Reading a minibinder's interface on an actinomycete sigma factor, one mutant at a time

The target is a sigma factor from Actinomycetes, possibly a single domain of it: MSRPGPAPDGPGFTDVWRRESPHALAALLRRHGDLADCEDALQEAAAAAAVQWPRDGTPHDPGAWLVRVASRRLLDGV

The starting design is a 68-residue minibinder: MPVSEEIERQLRRAFREMRRVFAGEEDEEEIRRLIERMEELRRRFEEEGLEDLARILREAIEEAREIA

Modelled complex:
């Protein structure tokens, strides 16, 4: 039933960003609470994704990846 | 591949503006201005050999034009 999708490359970054960025931002705000910091961290994670995903492939859960990378940035910056 | 600090800043700005466009918060003239900025940034990425980033911007430009 659940075979890997027919798209060998997976969805492009712009599609993923459109779908996932609101959810990722909300998740960061729950934990951190400062909108400016969360937006900055999320956008840094997005820039890393834009470089990394076309080369290595889109992760299985791109929203969770964005939250994890952005959360790490927030913890290191604090 | 390390991306320069200026390029990273421009990408962050573009991603924020794209989020606003996708949320329907911009009118047609503002969307057209965003498209012009993304085209200029895309050209810079091509000159610097950043083909994957240029492709991302090309796709975003196409989507923004469909909204406008």
């Amino acid at each position: 039933m659940s075979r890997p999708g027919p798209a060998p490359d997976g969805p492009g970054f712009t599609d993923v960003w459109r779908r996932e960025s609101p959810h990722a931002l909300a998740a960061l705000l729950r934990r951190h609470g400062d909108l400016a910091d969360c937006e900055d961290a999320l956008q840094e994670a997005a820039a890393a994704a834009a470089v990394q995903w076309p080369r290595d492939g889109t992760p299985h859960d791109p929203g969770a990846w964005l939250v994890r990378v952005a959360s790490r940035r927030l913890l290191d910056g604090v | 591949m390390p991306v320069s600090e200026e390029i990273e800043r421009q990408l962050r700005r573009a991603f924020r503006e794209m989020r606003r466009v996708f949320a329907g918060e911009e009118d047609e003239e503002e969307i057209r201005r965003l498209i012009e900025r993304m085209e200029e940034l895309r050209r810079r990425f091509e000159e610097e050999g950043l083909e994957d980033l240029a492709r991302i911007l090309r796709e975003a430009i196409e989507e923004a034009r469909e909204i406008a």

Both the structures and the effects on binding described here are computed by a structure prediction model; nothing has been measured.

What happens if helix 1 of the binder takes two edits together, Arg12Ala and Phe15Met? The mutant ranks worse, and the incumbent, here the starting design, stays. In the incumbent, Arg12 lies against the target's Gln43 and Glu44. Phe15 sits among the target's Phe13, Trp17, Ala46, Ala47 and Ala50, and its backbone hydrogen-bonds to Trp17. The model no longer places either new residue with confidence. One likely reason is that methionine, though nonpolar, lacks the aromatic ring that suits this pocket.

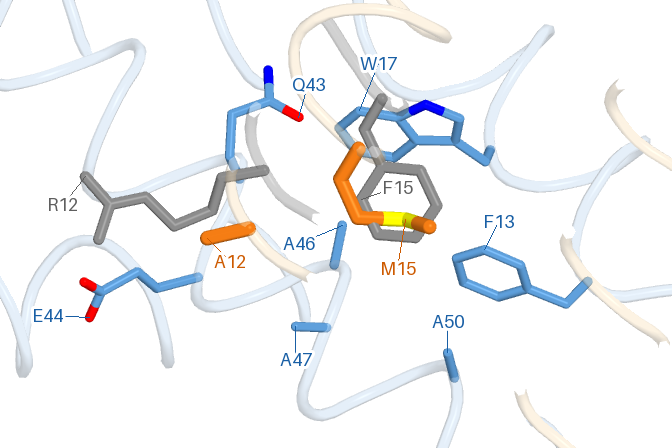
Arg12Ala and Phe15Met near the target's Phe13, Trp17, Gln43, Glu44, Ala46, Ala47 and Ala50, with the old side chains gray, the new ones orange and the target's residues blue. In every panel, a dashed line is a polar contact in that particular model; the description keeps to bonds found in a majority of the models.

Would a different aromatic ring serve at position 15, in a mutant carrying Glu8Asp and Phe15Tyr? This one also ranks worse, so the incumbent is unchanged. Glu8, on helix 1, has only a marginal contact with the target's Ala47, while Phe15 holds the nonpolar site just described. Neither replacement gets a reliable position. Tyrosine keeps the ring but adds a polar hydroxyl, which may be unwelcome among phenylalanine, tryptophan and alanines.

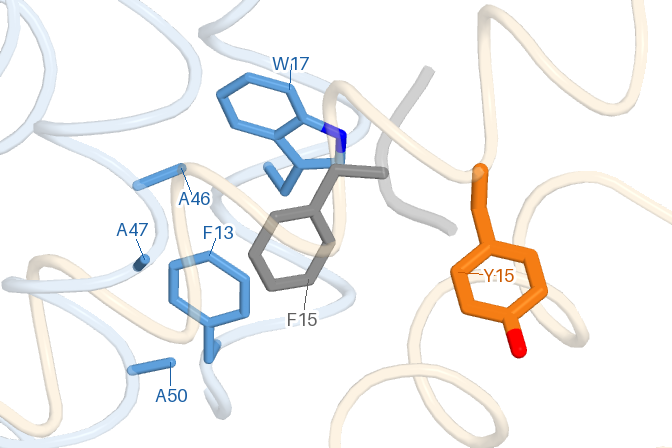
Phe15Tyr, laid onto the incumbent's pose, near the target's Phe13, Trp17, Ala46, Ala47 and Ala50.

Suppose position 12 keeps its positive charge: how does Arg12Lys fare when paired with Phe15Met? Again the mutant ranks worse and is set aside. The incumbent's Arg12 touches Gln43 and Glu44 of the target, and Phe15 fills its nonpolar site. In the mutant, the contacts of both Lys12 and Met15 are too uncertain to read. Since the charge at 12 is retained, the lost aromatic ring at 15 is a plausible cause, though the pair does not prove it.

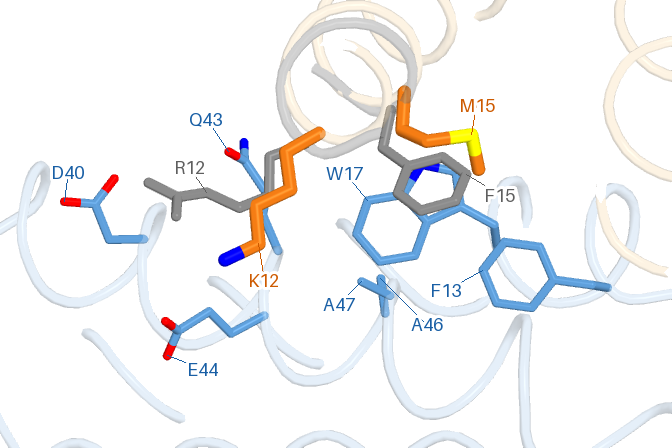
Arg12Lys and Phe15Met, laid onto the incumbent's pose, near the target's Phe13, Trp17, Asp40, Gln43, Glu44, Ala46 and Ala47.

What does Arg12Lys do in different company, alongside Phe22Tyr further along helix 1? This mutant ranks far better and becomes the incumbent. Lys12 still lies against the target's Gln43 and Glu44, and now forms salt bridges with Asp40 and Glu44. Phe22 touches only Arg18 of the target; Tyr22 reaches Trp17 as well. The added charge pairing and aromatic contact probably both help, but the edits arrive together, so neither can claim the gain.

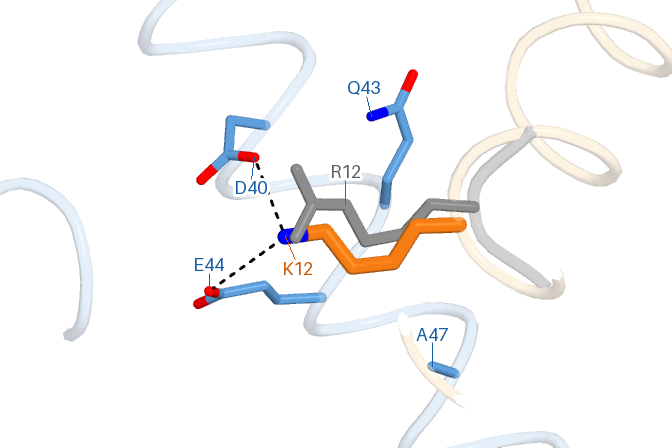
Arg12Lys near the target's Asp40, Gln43, Glu44 and Ala47.

Can the interface accept a charge on helix 1 and a ring on helix 3, through Leu11Asp and Ile56Phe? The mutant ranks far worse, and the incumbent is kept. Leu11 has a slight contact with the target's Ala47. Ile56 rests on Phe13 and Ala50, and its backbone hydrogen-bonds to Thr14. No dependable contacts remain at either position. Asp11 brings negative charge to a nonpolar neighbor, and Phe56 may be too bulky for its site; the two effects cannot be separated.

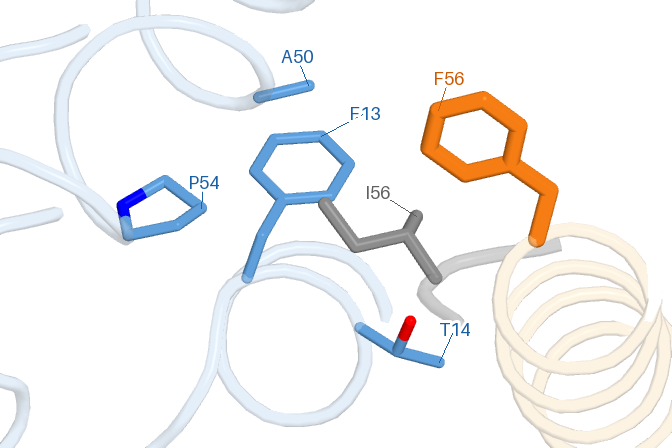
Ile56Phe, laid onto the incumbent's pose, near the target's Phe13, Thr14, Ala50 and Pro54.

How does helix 3 respond to an even larger ring, with Ile56Trp and Glu59His made together? It ranks far worse, so the mutant goes no further. Ile56 has the contacts given above, and Glu59 both touches and hydrogen-bonds to the target's Thr14. The model is unsure where Trp56 and His59 belong. Size is again a reasonable suspect at 56, while the change at 59 also removes a negative charge.

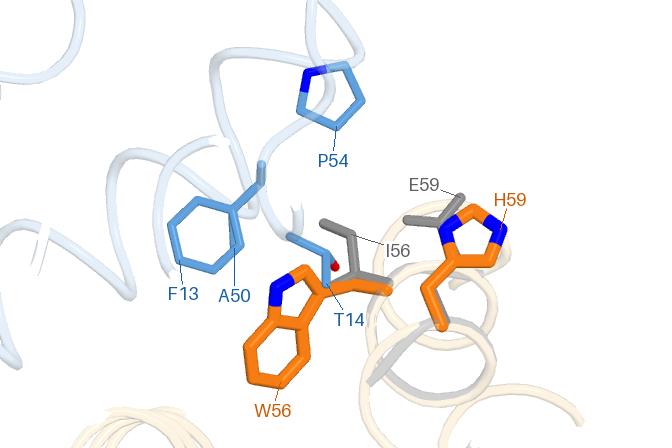
Ile56Trp and Glu59His, laid onto the incumbent's pose, near the target's Phe13, Thr14, Ala50 and Pro54.

Does position 63 need its charge, in a mutant with Ala60Ser and Glu63Leu? The answer is a ranking far worse than the incumbent, which remains in place. Both residues are on helix 3. Ala60 grazes the target's Thr14; Glu63 forms a salt bridge with the target's Arg18, although the target's Asp15, a like charge, is close by. Neither Ser60 nor Leu63 is confidently placed. Leucine cannot pair with Arg18, which probably matters, but Ala60Ser may contribute.

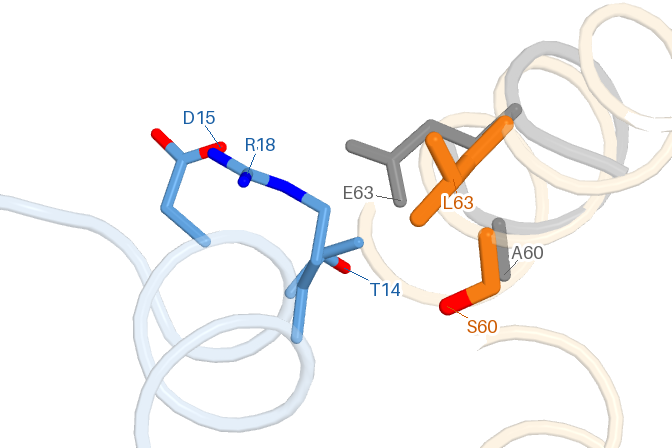
Ala60Ser and Glu63Leu, laid onto the incumbent's pose, near the target's Thr14, Asp15 and Arg18.

Back on helix 1, can a branched nonpolar side chain replace the ring, in Phe15Leu with Met18Asn? This mutant ranks far worse, leaving the incumbent as it was. Phe15 has its broad nonpolar contacts, whereas the binder's Met18 makes only a light one with the target's Trp17. After the edits, neither position has a trustworthy contact. Leu15 is greasy but not aromatic, and Asn18 is polar beside a tryptophan; either could hurt.

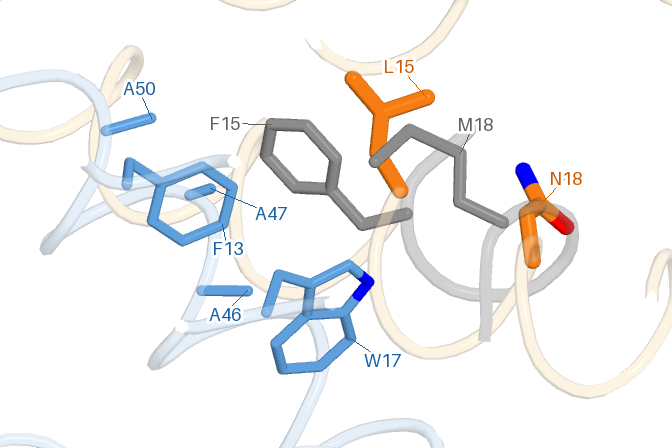
Phe15Leu and Met18Asn, laid onto the incumbent's pose, near the target's Phe13, Trp17, Ala46, Ala47 and Ala50.

What if one charge is removed and another reversed, by Lys12Ala and Glu63Lys? The mutant ranks far worse, and the incumbent holds. Ala12 keeps contact with the target's Gln43 but loses the salt bridges to Asp40 and Glu44. Lys63 gives up the pairing with Arg18 and instead pairs with Asp15, while touching Thr14. Elsewhere, Tyr22 loses Trp17, Ile56 loses its backbone hydrogen bond to Thr14, and Glu59 no longer rests on Thr14. The new salt bridge apparently does not make up for these losses.

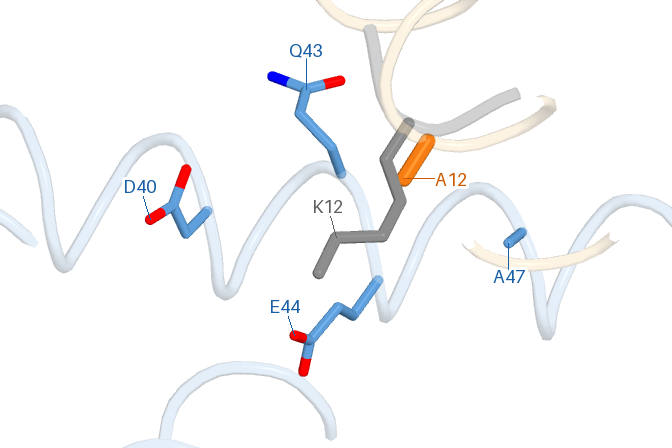
Lys12Ala near the target's Asp40, Gln43, Glu44 and Ala47.

Is a shorter acid acceptable at position 63, in a mutant with Glu63Asp and Glu66Ala? It ranks better and becomes the incumbent. Asp63 keeps the salt bridge with the target's Arg18, and the close approach to the like-charged Asp15 is gone, which may ease some repulsion. Position 66, also on helix 3, has no steady contact with the target before or after, so the contacts do not show what Glu66Ala adds.

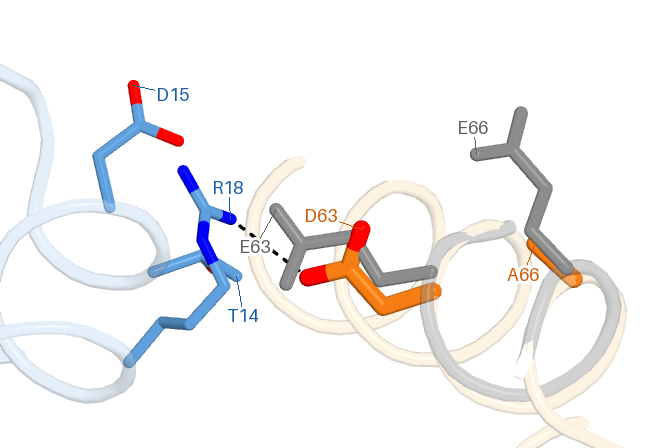
Glu63Asp and Glu66Ala near the target's Thr14, Asp15 and Arg18.

How does helix 1 cope when both its rings go, through Phe15Lys and Tyr22Thr? The mutant ranks far worse and is dropped. Phe15 occupies the nonpolar site, and Tyr22 lies against the target's Trp17 and Arg18. Lys15 and Thr22 cannot be placed with any certainty. Lysine puts a charge among nonpolar residues and threonine is small and not aromatic, so both edits are plausible culprits.

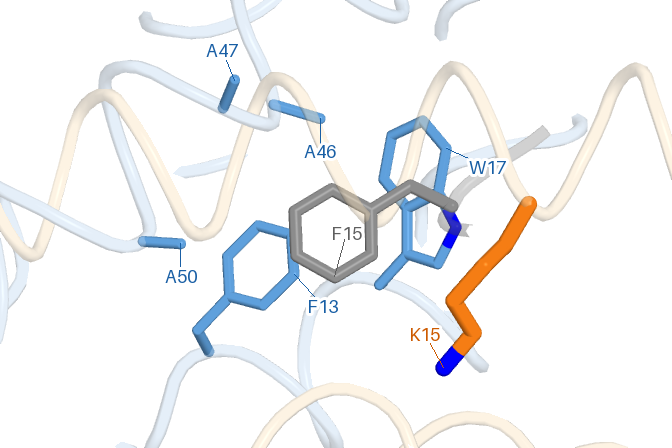
Phe15Lys, laid onto the incumbent's pose, near the target's Phe13, Trp17, Ala46, Ala47 and Ala50.

What follows from trimming one helix 3 side chain and extending another, with Leu53Val and Ala60Met? This mutant ranks better and is the new incumbent. Val53 has only a faint contact with the target's Ala50 and Val51, where Leu53 rested firmly on Ala50. Met60 now covers Phe13, Thr14 and Trp17, where Ala60 just brushed Thr14. Arg16 gains Glu39, while Ile56 loses its backbone hydrogen bond and Asp63 its salt bridge with Arg18. Met60's larger nonpolar surface probably outweighs the losses, though the edits are not tested apart.

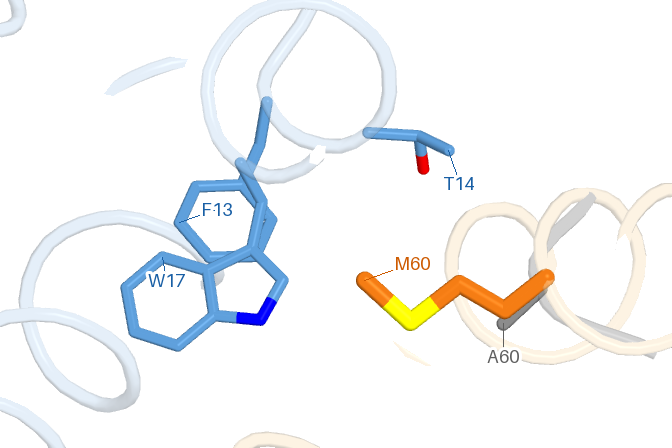
Ala60Met near the target's Phe13, Thr14 and Trp17.

Can a long but uncharged side chain stand in at position 12, in Lys12Met with Glu48Ala? The mutant ranks far worse, and the incumbent stays. Lys12 now touches the target's Gln43 and Glu44 and forms a salt bridge with Glu44. Glu48, on helix 2, has no steady contact. Both replacements are left without a confident placement. Methionine cannot pair with Glu44, a likely handicap, while the contacts say nothing about Glu48Ala.

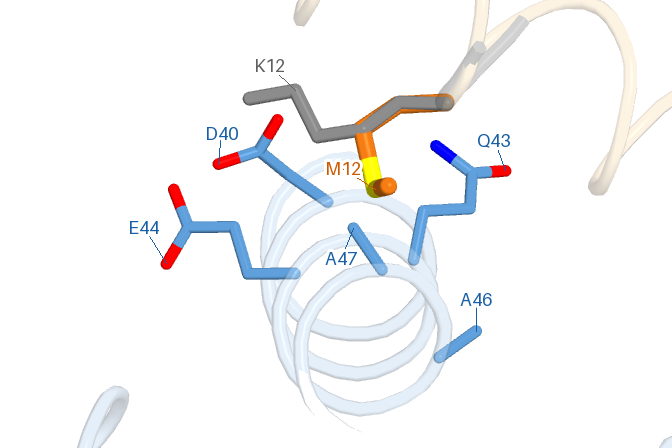
Lys12Met, laid onto the incumbent's pose, near the target's Asp40, Gln43, Glu44, Ala46 and Ala47.

Does an aromatic side chain work at position 63, when Asp63Tyr is joined by Met1Lys in the binder's first loop? It ranks far worse, so the incumbent is retained. There, Asp63 forms a salt bridge with the target's Arg3, and the binder's Met1 touches Val51. Tyr63 rests on Arg18 instead, Lys1 has no steady contact, Arg16 loses Glu39, and the whole pose shifts. Losing the acid beside basic residues probably costs more than the ring returns, but Met1Lys clouds the picture.

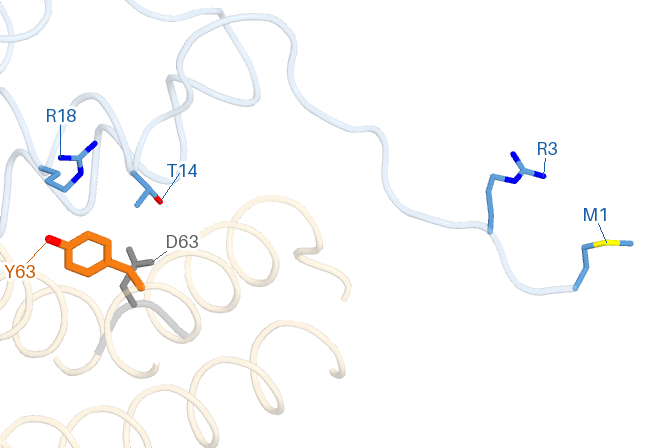
Asp63Tyr near the target's Met1, Arg3, Thr14 and Arg18.

What if helix 1 gives up nonpolar bulk at two neighboring turns, with Leu11Asn and Phe15Ala? The mutant ranks far worse, and nothing is carried forward. Leu11 only skims the target's Ala47; Phe15 has the far wider set of contacts. Neither Asn11 nor Ala15 settles into a believable position. Alanine is too small to replace the ring's nonpolar surface, which may account for much of the drop.

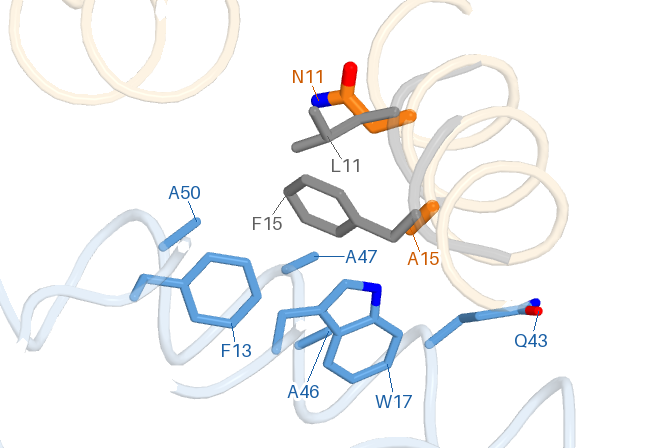
Leu11Asn and Phe15Ala, laid onto the incumbent's pose, near the target's Phe13, Trp17, Gln43, Ala46, Ala47 and Ala50.

Could a polar, uncharged residue at 12 work beside a flexible one at 15, in Lys12Asn with Phe15Met? This mutant ranks far worse, and the incumbent survives. Lys12 has its salt bridge with the target's Glu44, and Phe15 its nonpolar site. Confidence in both contacts disappears. Asparagine lacks lysine's charge and methionine lacks the ring, so each edit may do harm.

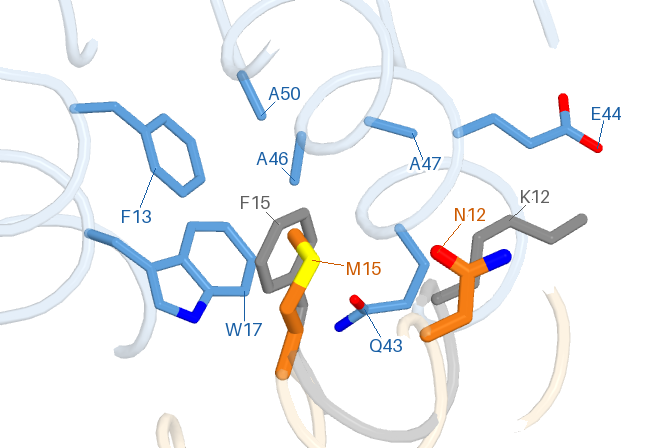
Lys12Asn and Phe15Met near the target's Phe13, Trp17, Gln43, Glu44, Ala46, Ala47 and Ala50.

The best design overall is therefore the incumbent that carries Arg12Lys, Phe22Tyr, Glu63Asp, Glu66Ala, Leu53Val and Ala60Met. It ranks far better than the starting design, and its predicted interface is confident: MPVSEEIERQLKRAFREMRRVYAGEEDEEEIRRLIERMEELRRRFEEEGLEDVARILREMIEDARAIA

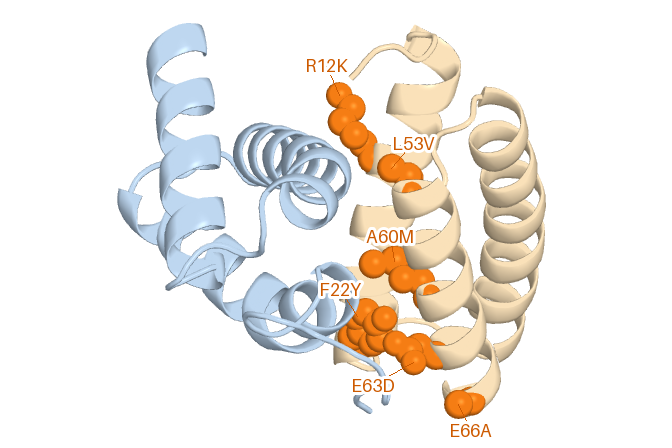
The whole final complex, with the target pale blue, the binder pale orange and the side chains that differ from the start shown as orange spheres.

What does this target want from a binder? The predictions favor a nonpolar aromatic anchor on helix 1: phenylalanine at 15, against the target's Phe13, Trp17 and the alanines at 46, 47 and 50. Methionine, tyrosine, leucine, lysine and alanine all rank lower there, though always with a second edit. Position 12 favors lysine, facing the acidic Glu44; alanine, methionine and asparagine do poorly, again in pairs. Tyrosine suits position 22, beside Trp17 and Arg18.

On helix 3, the predictions favor isoleucine at 56 over larger rings, and methionine at 60, where it covers Phe13, Thr14 and Trp17. Position 63 calls for an acid near the target's Arg3 and Arg18, with aspartate preferred to glutamate in the one pair that compares them; leucine, lysine and tyrosine fall behind. The things to avoid are polar or undersized side chains in the pocket around position 15, loss of positive charge at 12, and loss of negative charge at 63. Because every mutant carries two edits, these remain well-supported leanings rather than isolated effects.